# Mutating a nanobody against a bacterial dehydratase

The surface covered by the nanobody combined short helices, neighbouring strands and loops of 3-hydroxyacyl-ACP dehydratase from Oligoflexus. All structures were computed, as was each mutation's effect on binding; nothing was measured.

Target sequence, possibly a single domain: MVDFTAKDIVIAADHPCFAGHFPGHPIFPAVAQIDLVLDLLQKHCNQPLTAVEISKAKFPAPIVPGTTIHVAIKRQDQMVTWQILNSDRIYSTGTLKIAVNSSTQLQ

Starting nanobody: QVQLQESGGGLVQAGGSLRLSCAASGSTSSIKSMGWYRQAPGKQRELVAVISSLWKMYADSVKGRFTISRDNAKNTVYLQMDSLRPEDTAVYYCNAYSSRYGGRTYWGQGTQVTVSS

Here is the predicted structure of the unmutated complex.
């Protein structure tokens, strides 16, 4: 079982993803949040992911420019849960099934 | 630069089906994911579906009714919309997320979908 938290990530106000997403209402995209989670997983596993299945994903609150977030990740075998959160607010949560190069259980 | 062109919108009765297409051109090798958002009048644009090489994701409101797919050879994504409801009425926008510039997003011009009851 792997359990870690990447703390104190600042979503920079000049992050390029905000251009066009959305004019007048900048929001850190859901795809960018999933990309961040997968990058942290690959870094922690020290291997690239070869497959990902998202079984659940919720985005109850928007992440705006300048927000400081934490990414909490728990892994047991191929099952991963994540939360992106700040103090007492949850920005996203979900469940993944993953595979890596050395062990491919996920099809 | 990435350019996105949607097609396939139109008028359909409730319970009907439509298939949207979005063709990408330009610097398409940097695209990490493509997807669909929609915006009803007076509402904010909301995510409908996303596809990448590793994963797919759907909004809860369309899960089981909509299917996203990709043809990499044509740099085209599709949204198959079945069991349409009047509340699906919106302008549907294609979106691409690119890794090249630190996570830049690109948008199409939109295609209107109108579901009559």
């Amino acid at each position: 079982m792997v359990d870690f938290t990447a703390k104190d990530i600042v979503i920079a106000a000049d992050h390029p993803c905000f251009a066009g997403h959305f004019p007048g209402h900048p929001i850190f995209p859901a795809v960018a949040q999933i990309d961040l989670v997968l990058d942290l997983l690959q870094k922690h596993c020290n291997q690239p992911l070869t497959a990902v299945e998202i079984s659940k994903a919720k985005f109850p609150a928007p992440i705006v420019p300048g927000t400081t977030i934490h990414v909490a990740i728990k892994r047991q075998d191929q099952m991963v849960t994540w939360q992106i959160l700040n103090s007492d607010r949850i920005y996203s949560t979900g469940t993944l099934k993953i595979a890596v190069n050395s062990s491919t259980q996920l099809q | 630069q990435v350019q996105l062109q949607e097609s396939g919108g139109g008028l359909v009765q409730a319970g009907g089906s439509l298939r949207l297409s979005c063709a990408a051109s330009g610097s398409t090798s940097s695209i990490k994911s493509m997807g669909w958002y929609r915006q009803a009048p007076g509402k904010q644009r909301e995510l409908v579906a996303v596809i990448s090489s590793l994963w797919k994701m759907y909004a809860d409101s369309v899960k089981g009714r909509f299917t996203i797919s990709r043809d990499n050879a044509k740099n085209t994504v599709y949204l198959q919309m079945d069991s349409l409801r009047p509340e699906d009425t919106a302008v549907y926008y294609c979106n691409a997320y690119s890794s090249r510039y630190g996570g830049r997003t690109y948008w199409g011009q939109g295609t209107q979908v109108t579901v009559s009851s």

Residues are numbered sequentially along each chain, not by an antibody scheme. Each round mutated the template, meaning the best design so far. Mutated positions always belong to the nanobody, and target residues are identified as such.

## Round 1

Trp55 to Phe and Met57 to Leu in CDR2, with Ser99 to Gly in CDR3, were predicted to strengthen binding. Phe55 kept the tryptophan's contacts with target Val31, Ile34, Val52 and Ile54 and added Leu38, suggesting that a smaller ring suited this hydrophobic patch. Leu57 exchanged target Ile34 for Ile54 while keeping Phe59, and position 99 had no lasting contact either way. The nanobody's Lys32 lost its salt bridge to target Asp35, while its Arg100 gained one to Asp39. All three mutations entered the template.

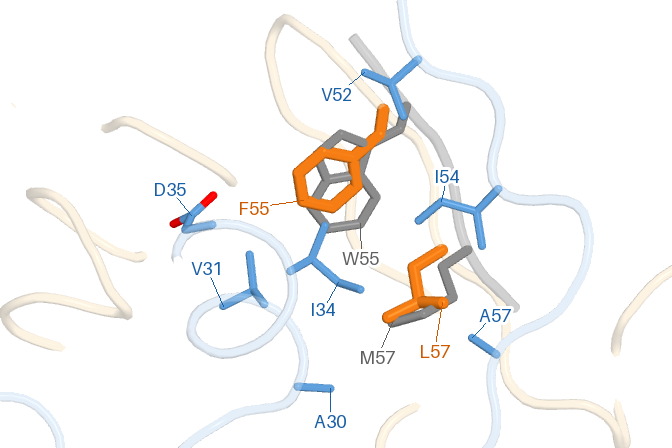
Trp55 to Phe and Met57 to Leu near target Val31, Ile34, Val52 and Ile54, with old side chains gray, new ones orange and target residues blue. The close-ups each come from a single predicted structure, whose polar contacts are dashed; the text follows the consensus of the predictions, so the two can differ.

## Round 2

With Phe55 to Trp, Arg100 to Tyr and Tyr101 to Arg, the nanobody was predicted to bind far worse. It could not be placed reliably on the target. Arg100 had paired with target Asp39, and Tyr101 had lain against target Phe28, Asp35, Leu36 and Asp39. Since the starting design accommodated Trp55, the CDR3 mutations were the likelier cause.

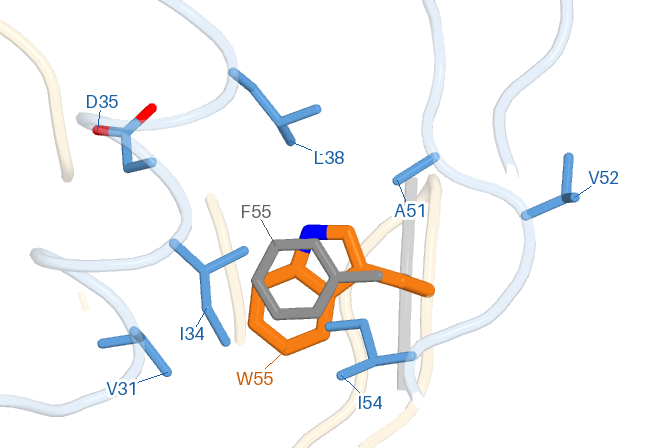
Phe55 to Trp beside target Val31, Ile34, Leu38, Val52 and Ile54.

## Round 3

Leu57 to Val, Arg100 to Asn and Thr105 to Leu were predicted to weaken binding greatly. The shorter Val57 kept target Ile54 but lost Phe59. Asn100 gave up the salt bridge to target Asp39 for a backbone hydrogen bond to Asp35. In CDR3, Leu105 met target Cys17, His21 and Pro29, where threonine had met Gly20. That broader contact apparently could not offset the losses, which included the hydrogen bond from framework Tyr37 to target His21.

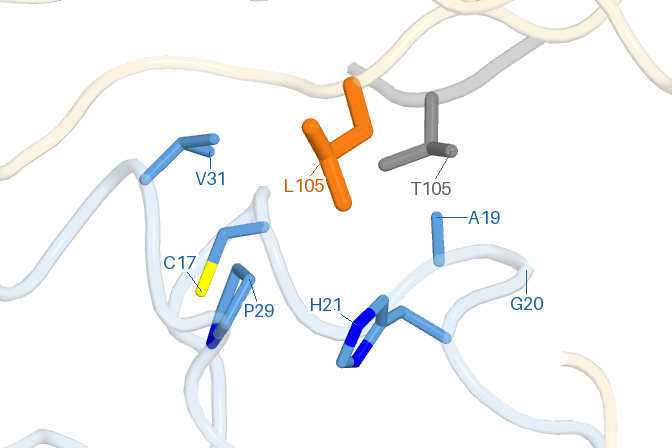
Thr105 to Leu among target Cys17, Gly20, His21 and Pro29.

## Round 4

Much weaker binding was predicted for Leu54 to Trp, Tyr101 to Phe and Arg104 to Ser. No dependable model of the complex emerged. Leu54 of CDR2 had rested on target Thr50 and formed a backbone hydrogen bond with Val52, a strand contact that a bulky indole may have disturbed. Phe101 lacked the hydroxyl of a tyrosine that had hydrogen-bonded to target Asp39, while Arg104 had only grazed target Pro16.

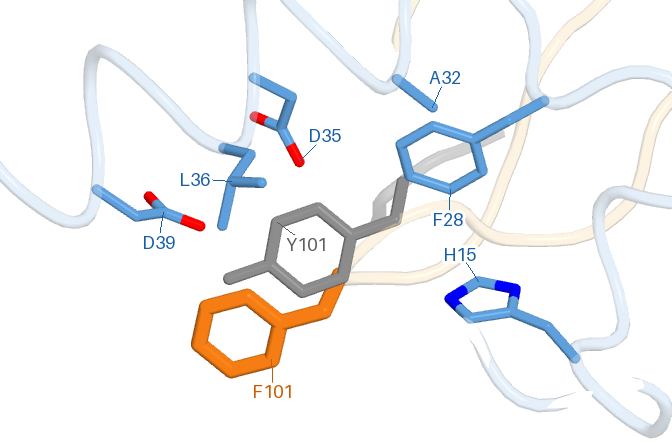
Tyr101 to Phe near target His15, Phe28, Asp35, Leu36 and Asp39.

## Round 5

The variant carrying Ser53 to Arg, Leu54 to Ile, Phe55 to Tyr and Arg100 to Gly was predicted to bind worse. The nanobody shifted on the target. Ile54 preserved the backbone bond to target Val52 and lay against Leu49, Thr50 and Val52, while Arg53 only brushed target Leu106. Tyr55 held the hydrophobic patch except for target Val31. Gly100 lost the salt bridge to target Asp39, a possible cost even though the nanobody's Lys32 now paired with both Asp35 and Asp39.

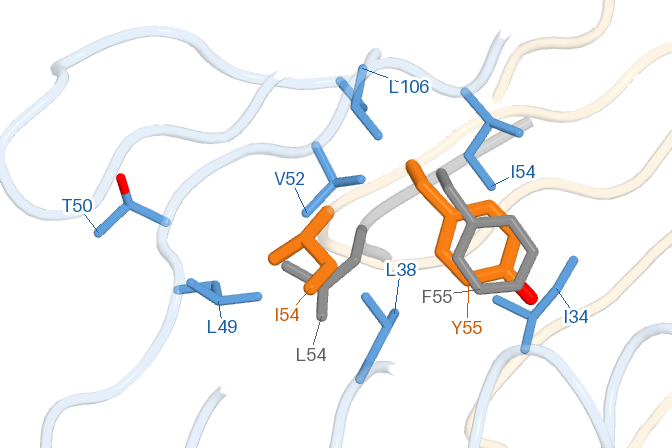
Phe55 to Tyr and Leu54 to Ile beside target Ile34, Leu38, Leu49, Thr50, Val52 and Ile54.

## Round 6

Leu54 to Tyr, Tyr97 to Phe and Tyr101 to Phe were predicted to weaken binding severely. The nanobody's placement became uncertain. Tyr97 of CDR3 had covered target His21, Pro29 and Val31, and both tyrosine replacements kept the ring but removed its hydroxyl. As in round 4, Phe101 came with an aromatic residue at position 54, so their effects could not be separated.

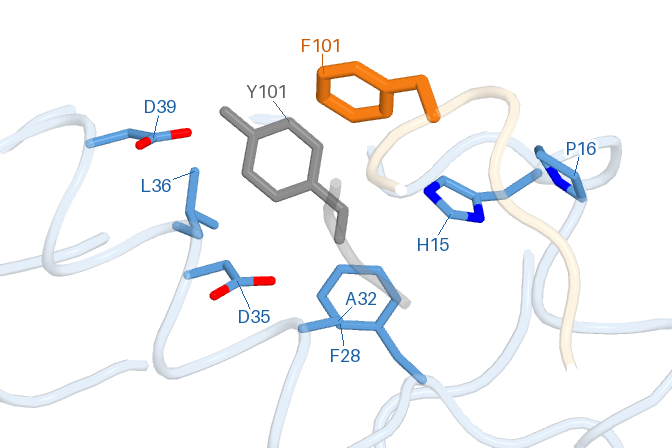
Tyr101 to Phe, overlaid on the template's pose, near target Phe28, Asp35, Leu36 and Asp39.

## Round 7

Combining Leu57 to Ile, Tyr97 to Ser, Tyr101 to Lys and Thr105 to Gln gave a design predicted to bind far worse. The model settled on no credible arrangement. Leu57 had touched target Ile54 and Phe59, and Thr105 target Gly20. Removing both CDR3 rings may have mattered more, as serine could hardly cover target Pro29 and Val31, and lysine would put a charge near target Phe28 and Leu36.

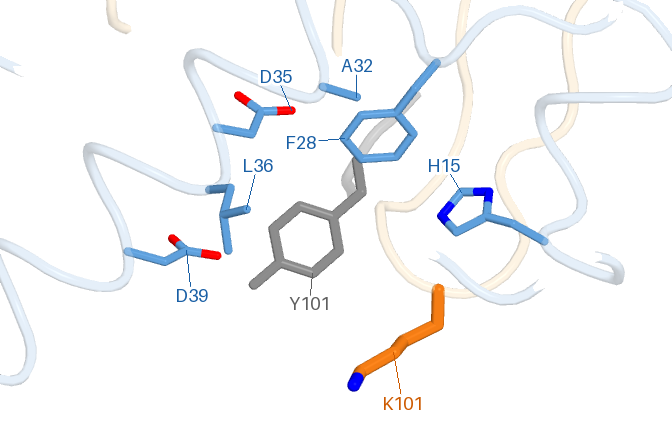
Tyr101 to Lys, superimposed on the template's pose, near target Phe28, Asp35, Leu36 and Asp39.

## Round 8

Ser30 to Gly, Phe55 to Tyr, Tyr101 to Gly and Thr105 to Ser were predicted to weaken binding by a wide margin. Position 30 in CDR1 stayed clear of the target, and Tyr55 again lost target Val31. Gly101 gave up all the tyrosine's contacts, and Ser105 only skimmed target Cys17, Ala19 and His21. Thinning CDR3 at both places may have left too little contact, although the nanobody's Lys32 regained its salt bridge to target Asp35.

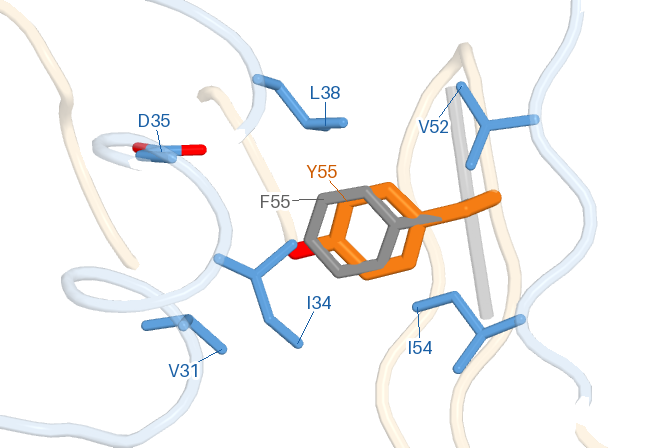
Phe55 to Tyr beside target Val31, Ile34, Leu38, Val52 and Ile54.

## Round 9

Val50 to Ile, Leu54 to Ile and Leu57 to Met, all in CDR2, were predicted to bind far worse than the template. The complex could not be modelled with confidence. The original residues had contacted target Val31, Thr50, and Ile54 with Phe59, respectively. Ile54 and Met57 had each appeared in a well-placed nanobody, so crowding of target Val31 by Ile50 was a plausible but untested explanation.

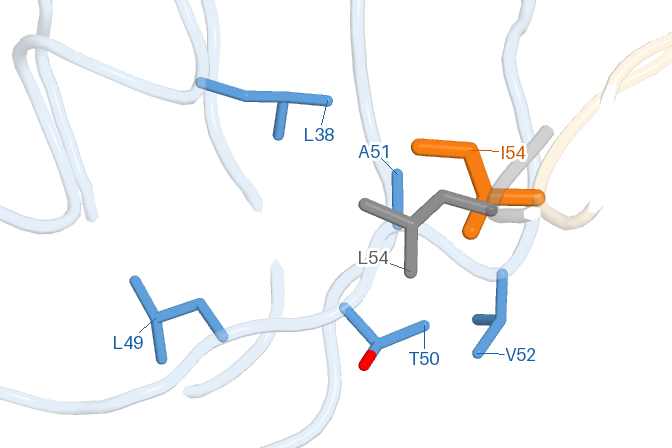
Leu54 to Ile next to target Leu49, Thr50, Ala51 and Val52.

## Round 10

For Val50 to Leu, Phe55 to Met, Leu57 to Ser and Tyr97 to Trp, the prediction was a sharp weakening of binding. No trustworthy binding geometry was found. The residues at 50, 55 and 97 had all touched target Val31, so reshaping them together probably spoiled the fit around it. Ser57 also offered a small polar group where leucine had met target Ile54 and Phe59.

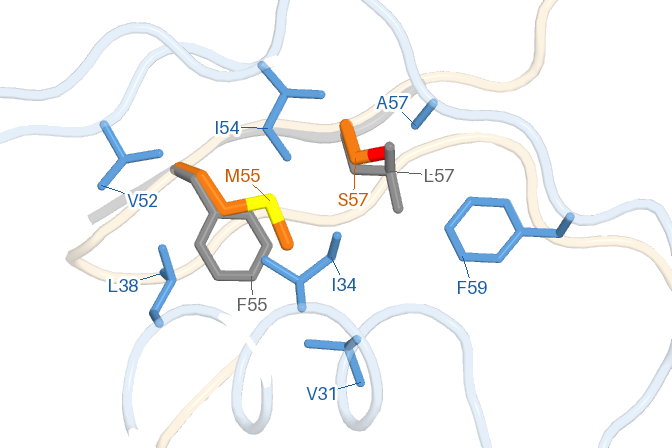
Phe55 to Met and Leu57 to Ser, laid onto the template's pose, near target Val31, Ile34, Ile54 and Phe59.

## Round 11

Ser33 to Arg, Arg100 to Asn and Gly102 to Asp were predicted to make binding much worse. The nanobody's position was left unresolved. Ser33 of CDR1 had lightly touched target Val31, and Gly102 had passed close to target Cys17, Val31, Ala32 and Asp35. Larger, charged residues may not have fitted there. Asp102 also risked repelling target Asp35, while Asn100 could form no salt bridge.

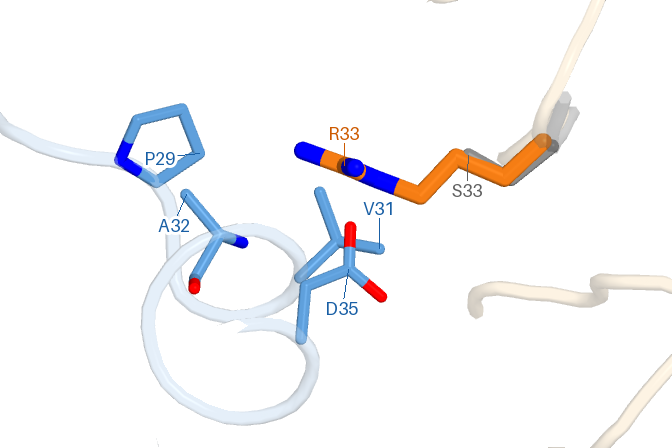
Ser33 to Arg, placed on the template's pose, near target Pro29, Val31, Ala32 and Asp35.

## Round 12

The variant carrying Phe55 to Tyr, Tyr58 to Phe, Tyr101 to Gly and Thr105 to Met was predicted to bind better. Met105 kept target Gly20 and extended across Cys17, His21 and Pro29. Tyr55 held target Ile34, Leu38, Val52 and Ile54, while Phe58 and Gly101 made no lasting contact. The nanobody's Lys32 paired with target Asp35, although its Tyr37 lost the hydrogen bond to His21.

Round 8 had shared Tyr55 and Gly101, so the difference lay among positions 30, 58 and 105. Of these, only Met105 added contacts, making it the likeliest contributor, and Tyr101 proved dispensable in this setting. All four mutations entered the template.

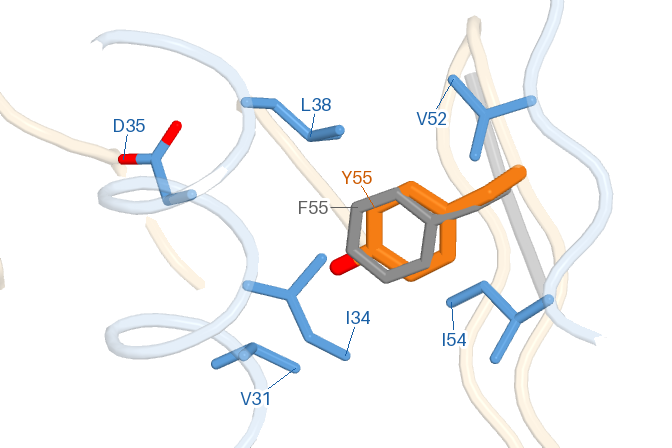
Phe55 to Tyr among target Val31, Ile34, Leu38, Val52 and Ile54.

## Round 13

Weaker binding was predicted for Lys32 to Val, Lys56 to Ile and Arg100 to Asn. Val32 in CDR1 lost the lysine's salt bridges to target Asp35 and Asp39, and Asn100 replaced its own bridge to Asp39 with a backbone hydrogen bond to Asp35. Position 56 grazed target Ile54 before and after. Removing both positive charges from this acidic patch was the probable cause.

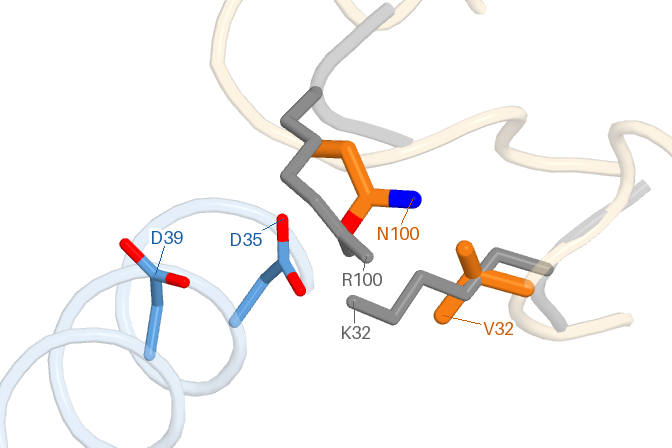
Arg100 to Asn and Lys32 to Val opposite target Asp35 and Asp39.

## Round 14

Ser53 to Asp, Leu54 to Tyr and Leu57 to Asn were predicted to weaken binding greatly. The nanobody had no reliable placement. Ser53 had made no lasting contact, but Leu54 had met target Leu49 and Thr50, and Leu57 target Ile54. Another aromatic residue at 54, together with a polar one at 57, probably suited these largely nonpolar contacts poorly.

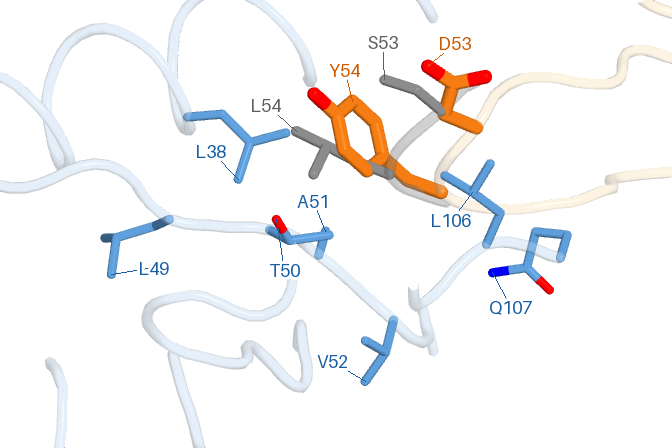
Leu54 to Tyr and Ser53 to Asp near target Leu49, Thr50, Val52 and Leu106.

## Round 15

With Tyr55 to Val, Gly103 to Trp and Met105 to Thr, the design was predicted to bind much worse. Val55 retained only target Ile54, and Thr105 lost target Gly20 and His21. Trp103 kept the backbone bond to target Cys17 and added His15, Phe28, Ala32, Asp35 and Leu36. However, the nanobody shifted, and its Tyr37 came off target His21 and Phe22. The new ring apparently did not repay these losses.

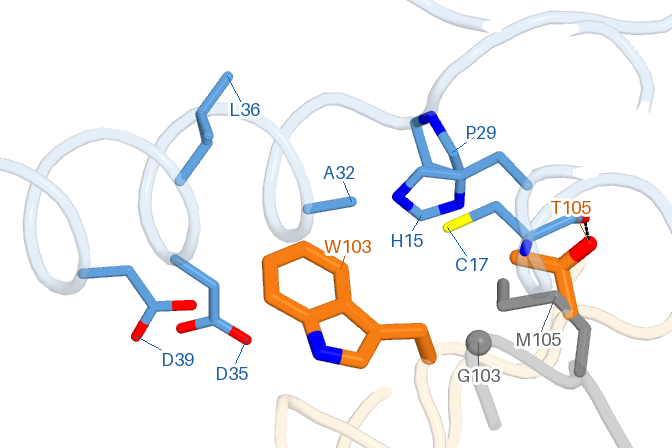
Gly103 to Trp and Met105 to Thr near target His15, Cys17, Pro29, Ala32 and Asp35.

## Round 16

Leu57 to Pro, Tyr97 to Lys and Arg100 to His were predicted to weaken binding markedly. The modelled complex was unreliable. Tyr97 had covered target Val31, Ala32 and Asp35, and lysine lacked its flat surface. Histidine, being mostly neutral, was a poor substitute for arginine opposite target Asp39, and proline may have distorted CDR2 beside target Ile54.

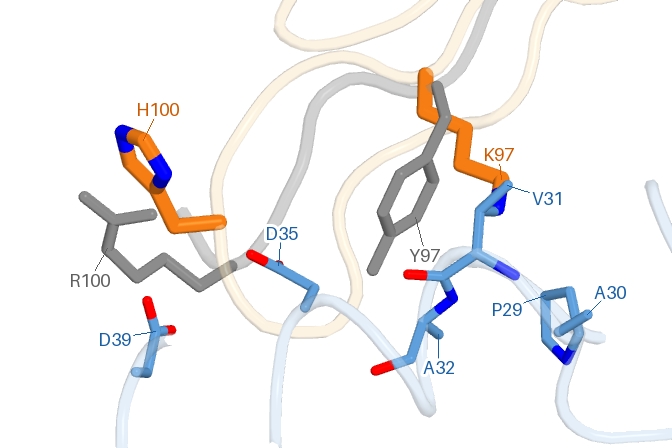
Tyr97 to Lys and Arg100 to His, overlaid on the template's pose, near target Val31, Ala32, Asp35 and Asp39.

## Round 17

Ser53 to Lys, Tyr55 to Arg, Lys56 to His and Gly99 to Glu gave a variant predicted to bind far worse. No convincing docked structure resulted. Positions 53 and 56 had contributed little contact. Arg55, however, brought a charge to the patch around target Ile34 and Leu38, and Glu99 put an acid where glycine had brushed target Asp35. Either mismatch could have been responsible.

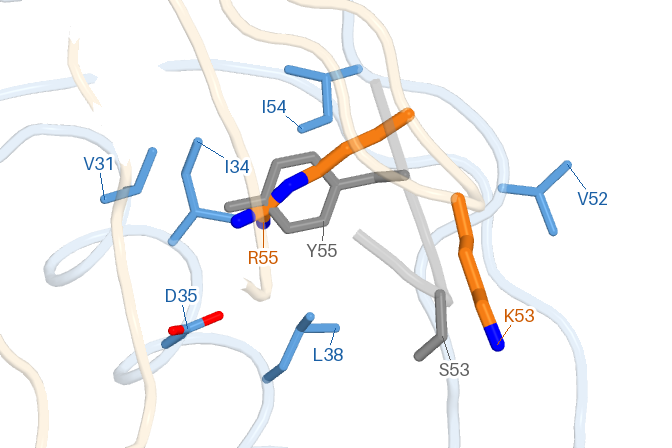
Tyr55 to Arg and Ser53 to Lys near target Ile34, Leu38, Val52 and Ile54.

## What the predictions favored

The best design came from round 12. It had a confidently modelled interface and was predicted to bind far better than the start, from which it differed by Trp55 to Tyr, Met57 to Leu, Tyr58 to Phe, Ser99 to Gly, Tyr101 to Gly and Thr105 to Met.

Final nanobody: QVQLQESGGGLVQAGGSLRLSCAASGSTSSIKSMGWYRQAPGKQRELVAVISSLYKLFADSVKGRFTISRDNAKNTVYLQMDSLRPEDTAVYYCNAYSGRGGGRMYWGQGTQVTVSS

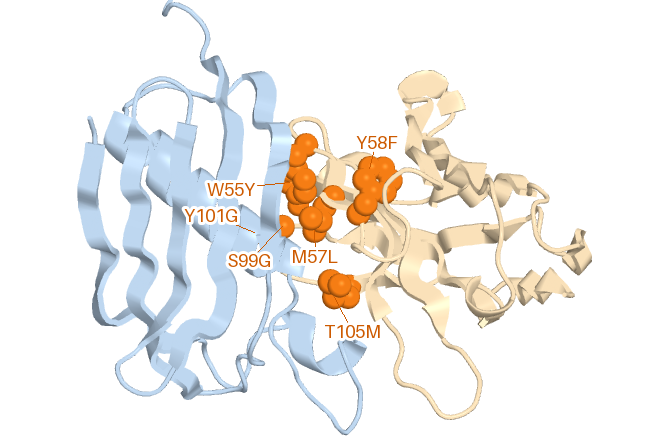
The final complex, with the target pale blue, the nanobody pale orange and side chains that differ from the start as orange spheres.

Because mutations always came in groups, preferences at single positions remain inferences. The predictions favored Phe or Tyr at nanobody position 55, against target Ile34, Leu38, Val52 and Ile54. They favored aliphatic neighbours: Val50 against target Val31, Leu54 along the strand at target Thr50 and Val52, and Leu57 against target Ile54. The acidic target Asp35 and Asp39 were best met by the positive Lys32 and Arg100. In CDR3, Tyr97 covered target Val31 and Ala32, and the long, flexible Met105 spanned target Cys17 to Pro29. The framework also carried the interface, with Tyr37, Arg45 and Trp107 around target Phe22, and Asp60 paired with target Lys58.

The predictions disfavored designs with an aromatic residue at 54, a small or charged residue at 55, a polar residue at 57, or any tested replacement of Val50, Tyr97 or Arg100. Acidic residues at 99 or 102, near target Asp35, likewise appeared only in designs predicted to bind far worse.